# Designing a nanobody against a Chryseobacterium peptidase M41 domain-containing protein

The site on this Chryseobacterium peptidase M41 domain-containing protein posed a mixed chemical problem. Its helices placed hydrophobic side chains among acids, amides and lysines, so a binder had to cover nonpolar surface without leaving buried polar groups unpaired.

Target sequence: MTFIEKNIDEIRKIFFHELGHFIAYKFSSKDIEGFKIGEIKITKCPPCKNGFGGHITPILPADFDNKSRLSPERLAHSFTNNYFGCIFQILLTDSEQHLELCMQDYGQLDQRKVNDNLMSYQLISKTYDIADHFYGLCDNLRKENFDTLKNLDLEKLLSDTNEEISVNIDYLEKDSHSFIDSFHEIYHKQLKVLTEIISLKR

Starting nanobody: QVQLQESGGGLVQAGGSLRLSCAASGSLSRFFYLGWYRQAPGKQRELVAVIMPRSPVYADSVKGRFTISRDNAKNTVYLQMDSLRPEDTAVYYCNALDLSQGGSEYWGQGTQVTVSS

The two are predicted to dock like this:
């Protein structure tokens, strides 16, 4: 058995987490000029929880990397990305885990980014409103069919290179295209509401 | 198709109360978000209150004075407005959002609230 085959359950979980970020970035890239997706990698990390870590590397436009300059809409994109890793990990593994617990576990870095933005944009008073938006979104989405994503061919998408497992972005974009199109309406509807919540005056 | 019908608007003196109702032609349980917006003359439509899965969210200008609620058995959303001010004068709109694929955003026709000084 290959290394991937021996560890497939944990690798799938981490992949679904990064797939959630990929989906959020794909929608951000449609709305924000200069936004691209570079790489998705799964790192072999014996000291990490469960022996693996994942990351996705977006290419950001220059004006997006200054947190003090993000509009409420751009903040909504950023918050959505931070939560979508855990959301899709939960949905695609059919987990009964509450999203808050995932954000304190697999999503620790994502939760840190959420907290940093809440502080930087003086949104601490809205902490629970923003979190409840995503808790409700996750629960609402449990009713949807995700078989297209659950059945992605990992042999085709993943390459083991000794130090890490790389994801073929071109194949992922091709194989996820129909889901991305079908999810577009839901993404933008939730983004509009989240933008309104962020925009409410103190 | 879901239809939303607002009622309960009218003229009231400052410090008074009104209760707005929004009757839906279908089950409220299908909606992800239910809310109230308002638009004063010459101003943009603004969010007043929305029902979140766990707790409602309010605009700061109405927090502590307005209460949004729902009655699923009657398919009705309410906005209880207390301690009304002239600045609350606006057309109030009911809004419902269905996140499911093929779902829609629905708006009522609006109900006028006028607060005299």
């Amino acid at each position: 058995m290959t290394f991937i085959e021996k560890n497939i359950d944990e690798i799938r979980k981490i992949f679904f987490h990064e797939l959630g970020h990929f989906i959020a970035y794909k929608f951000s890239s449609k709305d924000i000029e200069g936004f691209k997706i570079g790489e998705i990698k799964i790192t072999k990390c014996p000291p990490c929880k469960n022996g693996f870590g994942g990351h996705i590397t977006p290419i950001l436009p220059a004006d997006f990397d200054n947190k003090s300059r993000l509009s409420p809409e751009r903040l909504a994109h950023s918050f959505t990305n931070n939560y979508f890793g855990c959301i899709f990990q939960i949905l695609l593994t059919d987990s009964e885990q509450h999203l808050e617990l995932c954000m304190q576990d697999y999503g620790q870095l994502d939760q840190r980014k959420v907290n940093d933005n809440l502080m930087s944009y003086q949104l601490i008073s809205k902490t629970y409103d923003i979190a409840d938006h995503f808790y409700g979104l996750c629960d609402n989405l449990r009713k949807e069919n995700f078989d297209t994503l659950k059945n992605l061919d990992l042999e085709k998408l993943l390459s083991d290179t000794n130090e890490e497992i790389s994801v073929n972005i071109d194949y992922l974009e091709k194989d996820s295209h129909s889901f991305i199109d079908s999810f577009h309406e839901i993404y933008h509807k939730q983004l509009k509401v989240l933008t309104e919540i962020i925009s409410l005056k103190r | 198709q879901v239809q939303l019908q607002e009622s309960g608007g009218g003229l009231v003196q400052a410090g008074g109360s009104l209760r707005l109702s929004c009757a839906a032609s279908g089950s409220l349980s299908r909606f992800f978000y239910l809310g109230w917006y308002r638009q004063a003359p010459g101003k943009q439509r603004e969010l007043v209150a929305v029902i979140m899965p766990r707790s409602p969210v309010y605009a700061d200008s109405v927090k502590g004075r307005f209460t949004i609620s729902r009655d699923n058995a009657k398919n009705t959303v309410y906005l209880q407005m207390d301690s009304l001010r002239p600045e609350d004068t606006a057309v109030y709109y009911c809004n419902a959002l269905d996140l499911s694929q093929g779902g829609s955003e629905y708006w009522g026709q609006g109900t006028q609230v006028t607060v005299s000084s």

All structures and binding effects described here were computed, not measured. Each step mutated the incumbent, the best nanobody so far. Numbering is sequential along each chain and follows no antibody scheme.

## 1. P53I + S100K

P53 in CDR2 rested on target G136, and S100 in CDR3 grazed target E144. The predicted effect on binding was detrimental. The variant could not be placed reliably, so no contacts explained the loss.

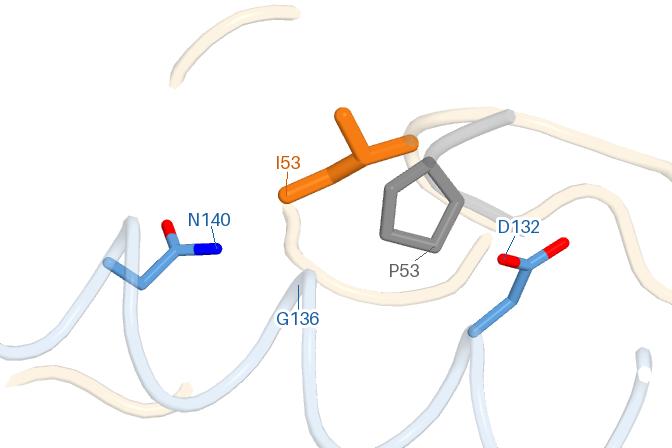
P53I beside target D132, G136 and N140, with the old side chain gray, the new one orange and target residues blue. In every panel, a dashed line is a polar contact in that particular model; the text goes by what most predictions agree on, which may be fewer bonds.

## 2. R30G + M52L + P56T + G103A

M52 lay against target D132, H133 and I197, G103 brushed target E185 and K189, and R30 and P56 had no stable contacts. Binding was expected to increase, and this variant became the incumbent.

The G30 backbone hydrogen-bonded to target N140, L52 met target D129 and I197, and A103 covered target E185 and I186. Binder S55 and L99 gained hydrogen bonds to target D132 and N140, respectively. The loops may have seated better, though no single mutation could be credited.

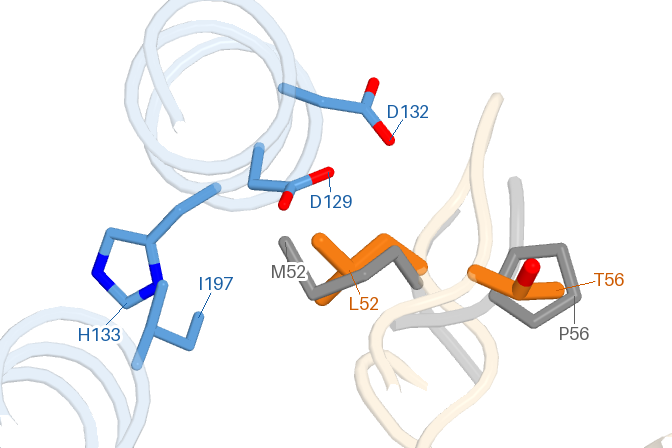
M52L + P56T with target D129, D132, H133 and I197.

## 3. S55W + V57A

In CDR2, S55 hydrogen-bonded to target D132 through both side chain and backbone, while V57 touched target D129. Against the incumbent, modelled binding was far weaker. No dependable pose emerged, but replacing a small hydroxyl with a bulky indole plausibly disrupted the fit against these acids.

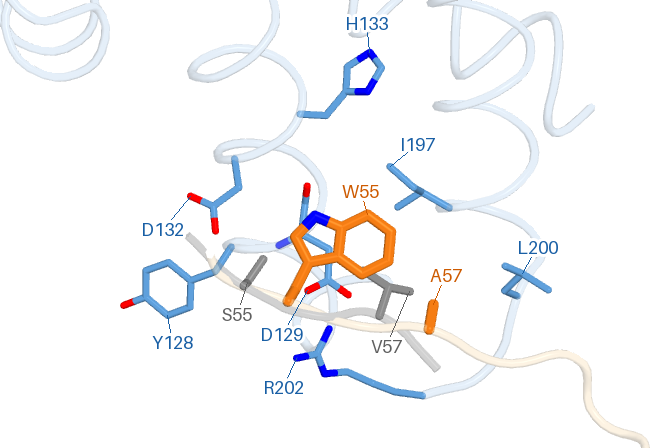
S55W + V57A with target residues including Y128, D129 and D132.

## 4. P53A + L99F

P53 contacted target D132 and G136, and L99 in CDR3 held target N140 by packing and a backbone hydrogen bond. The computed effect was favorable, and both mutations were carried forward.

A53 made a backbone hydrogen bond to target D132, probably using the amide hydrogen that proline lacks. F99 kept its backbone bond and reached target L137, I186, K189 and Q190. Either change could have supplied the gain.

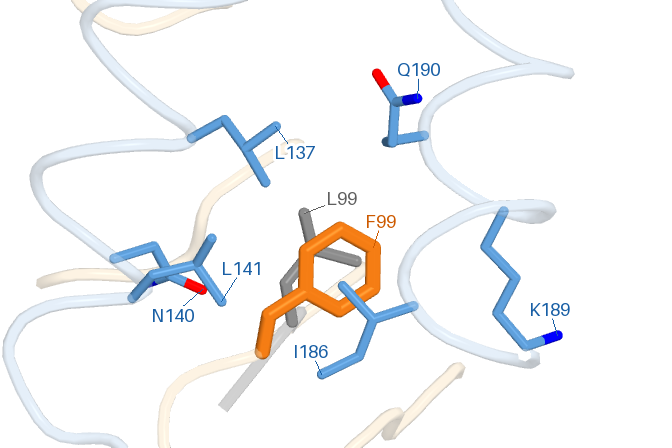
L99F among target L137, N140, I186, K189 and Q190.

## 5. R54L + S100N

R54 and S100 made backbone hydrogen bonds to target D132 and N140, respectively, and S100 also touched target K143. Binding was expected to decrease. L54 kept its bond, whereas N100 retained only the packing. That lost bond, or the removal of positive charge near an acid, may have been responsible.

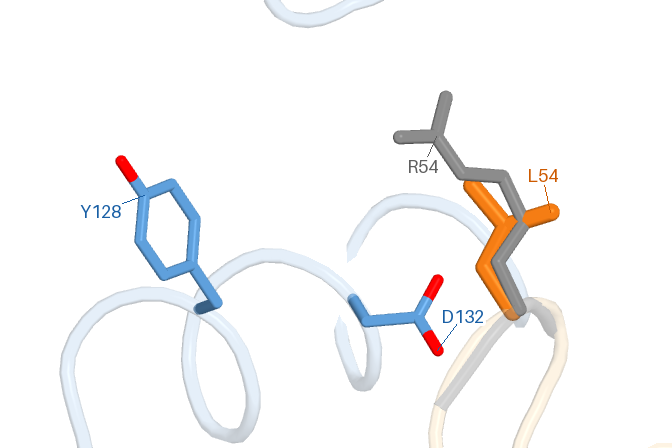
R54L with target Y128 and D132.

## 6. F32S + S55I + A59Y + E105D

F32 in CDR1 covered target H133, G136, L137 and N140, and S55 bonded to target D129 and D132. A59 skimmed target L200, and E105 formed a salt bridge with target K189. The variant was predicted to bind far more weakly and had no reliable pose. Losing the ring, losing the hydroxyl or shortening the acid could each have contributed.

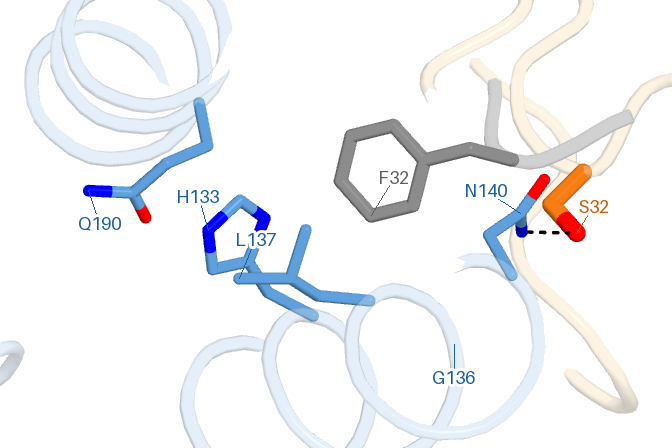
F32S with target H133, G136, L137, N140 and Q190.

## 7. S55G + D98Y

S55 touched target Y128 and bonded to target D129 and D132, while D98 made marginal contact with target N140. The modelled effect was strongly detrimental.

G55 kept only the backbone bond to target D132, Y98 found no steady partner, and binder G102 lost its bond to target E144. The missing serine hydroxyl was a likely cause, although Y98 may also have disturbed CDR3.

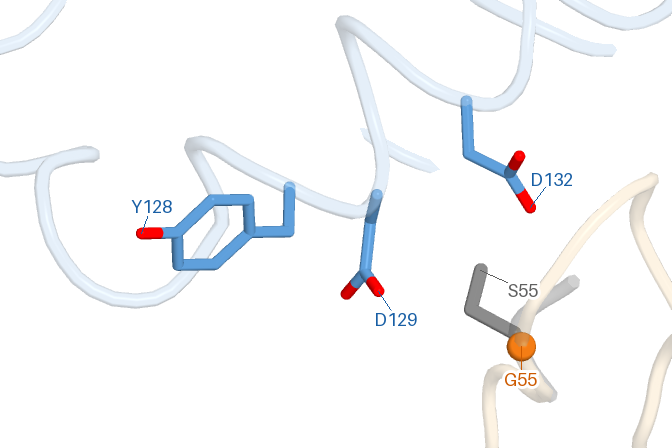
S55G with target Y128, D129 and D132.

## 8. Y33S + F99L

Y33 in CDR1 leaned on target V193, and F99 on target L137, I186, K189 and Q190. Binding was expected to increase, and the variant replaced the incumbent.

S33 hardly reached target V193, which binder F32 now contacted. The restored L99 packed against target N140, I186 and Q190 and kept the backbone bond. Trimming residue 33 may have let its neighbor settle onto the helices, but its effect was not isolated.

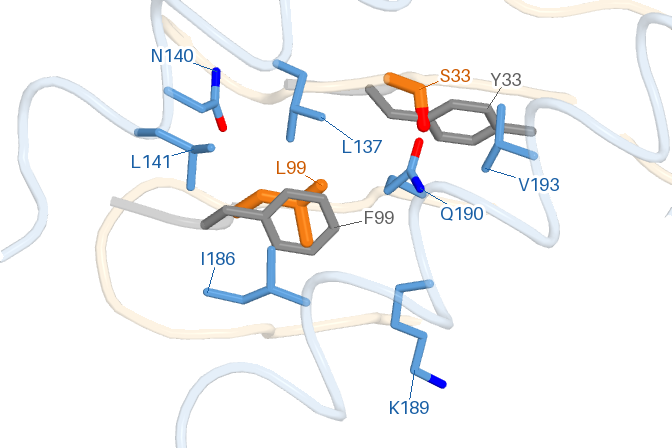
Y33S + F99L with target residues including N140, I186, Q190 and V193.

## 9. L28I + A53R

L28 had no lasting target contact, and the A53 backbone bonded to target D132. Predicted binding was roughly equivalent to that of the incumbent, which stayed.

R53 kept that bond, touched target Y135 and G136, and formed a salt bridge with target D139. Binder R54 lost its own contact with Y135, so gains and losses perhaps cancelled.

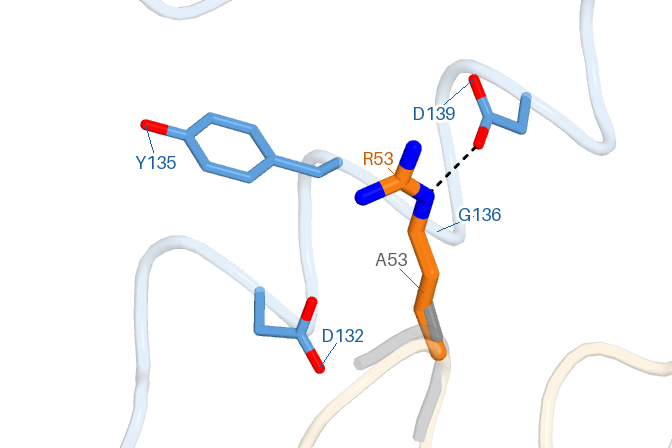
A53R with target D132, Y135, G136 and D139.

## 10. L97I + L99G

L97 lay on target K189, and L99 engaged target N140, I186 and Q190. The computed effect was severely detrimental.

I97 preserved its contact, but G99 made only glancing ones, and binder residues 30 and 99 both lost their bonds to target N140. Removing the leucine at 99 probably cost a hydrophobic anchor, which new contacts from binder Q101 did not replace.

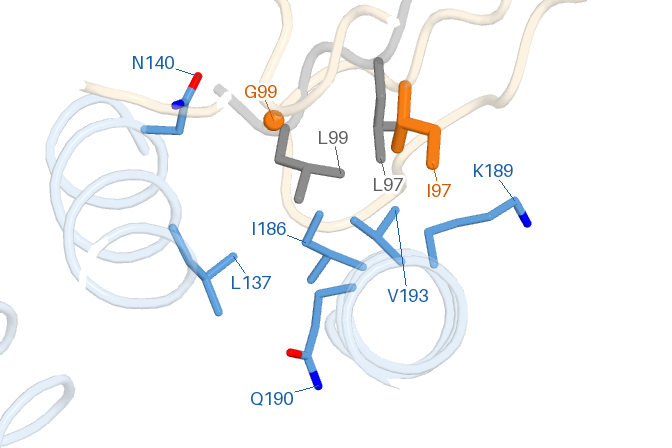
L97I + L99G with target residues including N140, I186, K189 and Q190.

## 11. L99I + Q101H

The backbones of L99 and Q101 bonded to target N140 and E144, respectively. Binding was expected to fall below the incumbent's.

H101 kept its bond and I99 still packed, but binder residues 30, 99 and 100 all lost their hydrogen bonds to target N140. Isoleucine branches close to the backbone and may have shifted the loop.

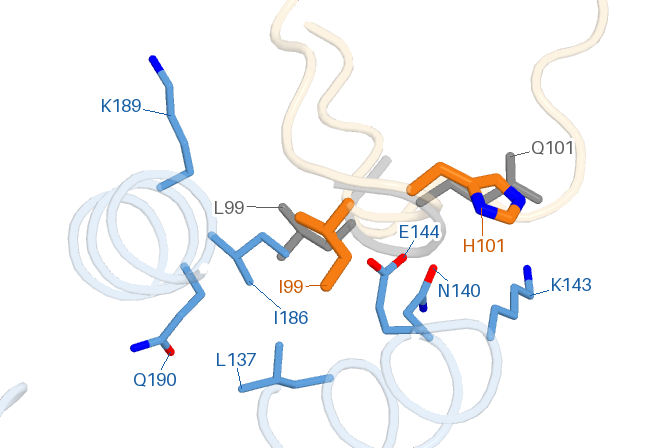
L99I + Q101H with target residues including L137, N140, E144 and I186.

## 12. G30A + S100M

G30 and S100 both made backbone bonds to target N140, and S100 also lay against target K143. Modelled binding was weaker than the incumbent's.

Both bonds disappeared, as did the one from binder L99, although M100 still touched K143. The larger side chains possibly kept the loops from closing around the target's asparagine.

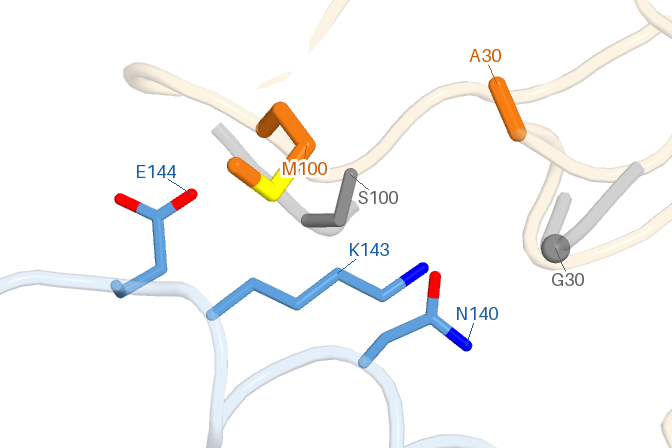
G30A + S100M with target N140, K143 and E144.

## 13. A59K + Q101K

A59 grazed target L200, and the Q101 backbone bonded to target E144. The predicted effect was about neutral, and neither mutation was kept. K59 packed against L200, while K101 retained the bond without adding a salt bridge, suggesting that position 101 contributed mainly its backbone.

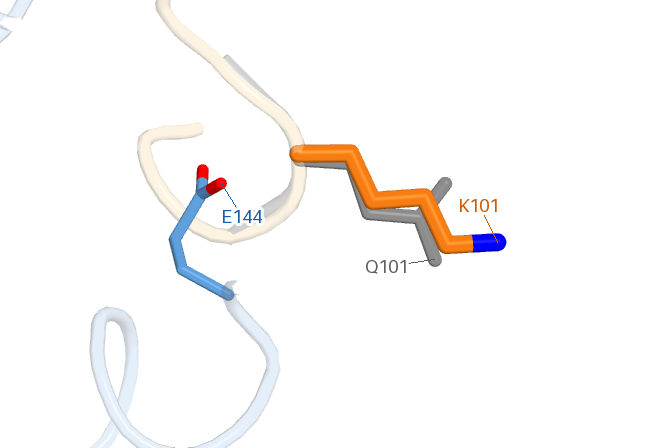
Q101K beside target E144.

## 14. F31Y + F32Y + R54K + E105R

F31 brushed target N140, and F32 sat among target H133, G136, L137, Q190 and V193. R54 and E105 formed salt bridges with target D132 and K189, respectively. Binding was expected to drop sharply.

The nanobody adopted a different pose, with Y32 at target P58 and L60, and K54 paired with target E163. A hydroxyl in a snug site and a reversed charge at 105 may both have disfavored the original arrangement.

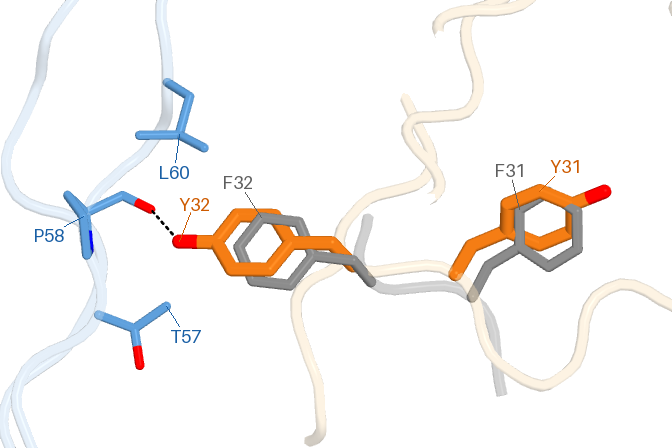
F31Y + F32Y with target T57, P58 and L60, the old binder laid onto the new pose.

## 15. F32Y + L97H

F32 spanned the target helices bearing H133 and V193, and L97 contacted target K189. Against the incumbent, predicted binding was far weaker, and no trustworthy pose was found. Both tyrosine variants at 32 thus fared badly, hinting that the hydroxyl was hard to bury, though H97 could have shared the blame.

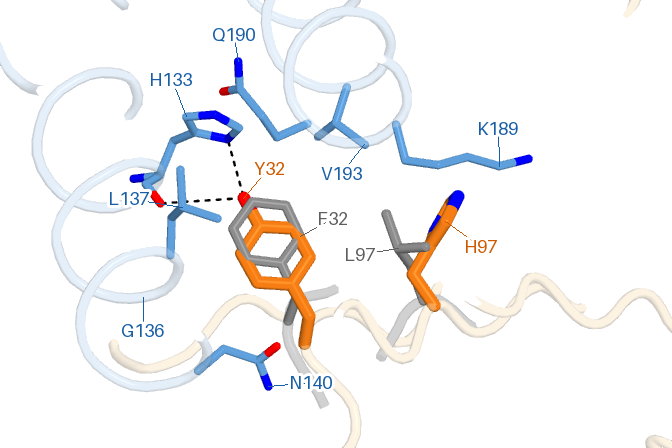
F32Y + L97H with target residues including H133, L137, K189 and V193.

## What this target wants from a binder

The best design came from step 8 and was predicted to bind far better than the start, with a confidently modelled interface. It carried R30G + Y33S + M52L + P53A + P56T + G103A.

Final nanobody: QVQLQESGGGLVQAGGSLRLSCAASGSLSGFFSLGWYRQAPGKQRELVAVILARSTVYADSVKGRFTISRDNAKNTVYLQMDSLRPEDTAVYYCNALDLSQGASEYWGQGTQVTVSS

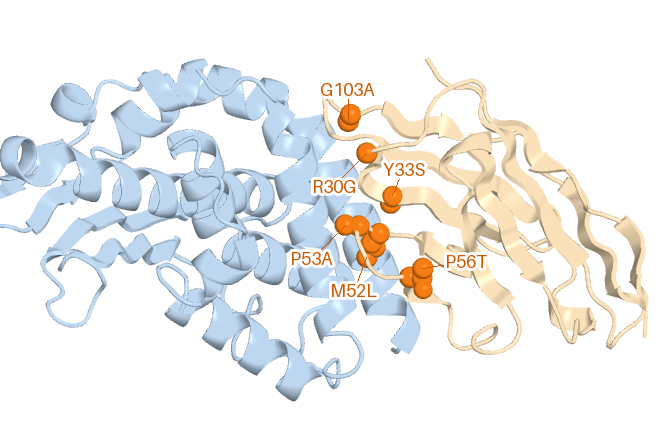
The final complex, with the target pale blue, the binder pale orange and side chains that differ from the start as orange spheres.

Because mutations always came in groups, preferences at single positions remained inferences. The predictions favored two hydrophobic anchors: phenylalanine at binder position 32, against target L137 and V193, and leucine or phenylalanine at 99, against target I186.

Around these, they favored serine at 55 for target D129 and D132, a backbone amide hydrogen at 53, and glycine at 30 and serine at 100 for backbone bonds to target N140. Binder R54 and E105 supplied charges complementary to target D132 and K189.

The predictions disfavored variants that put a hydroxyl at 32, placed glycine or isoleucine at 99, or replaced S55 or S100. Added contacts from long basic side chains at 53 or 59 brought no clear predicted gain.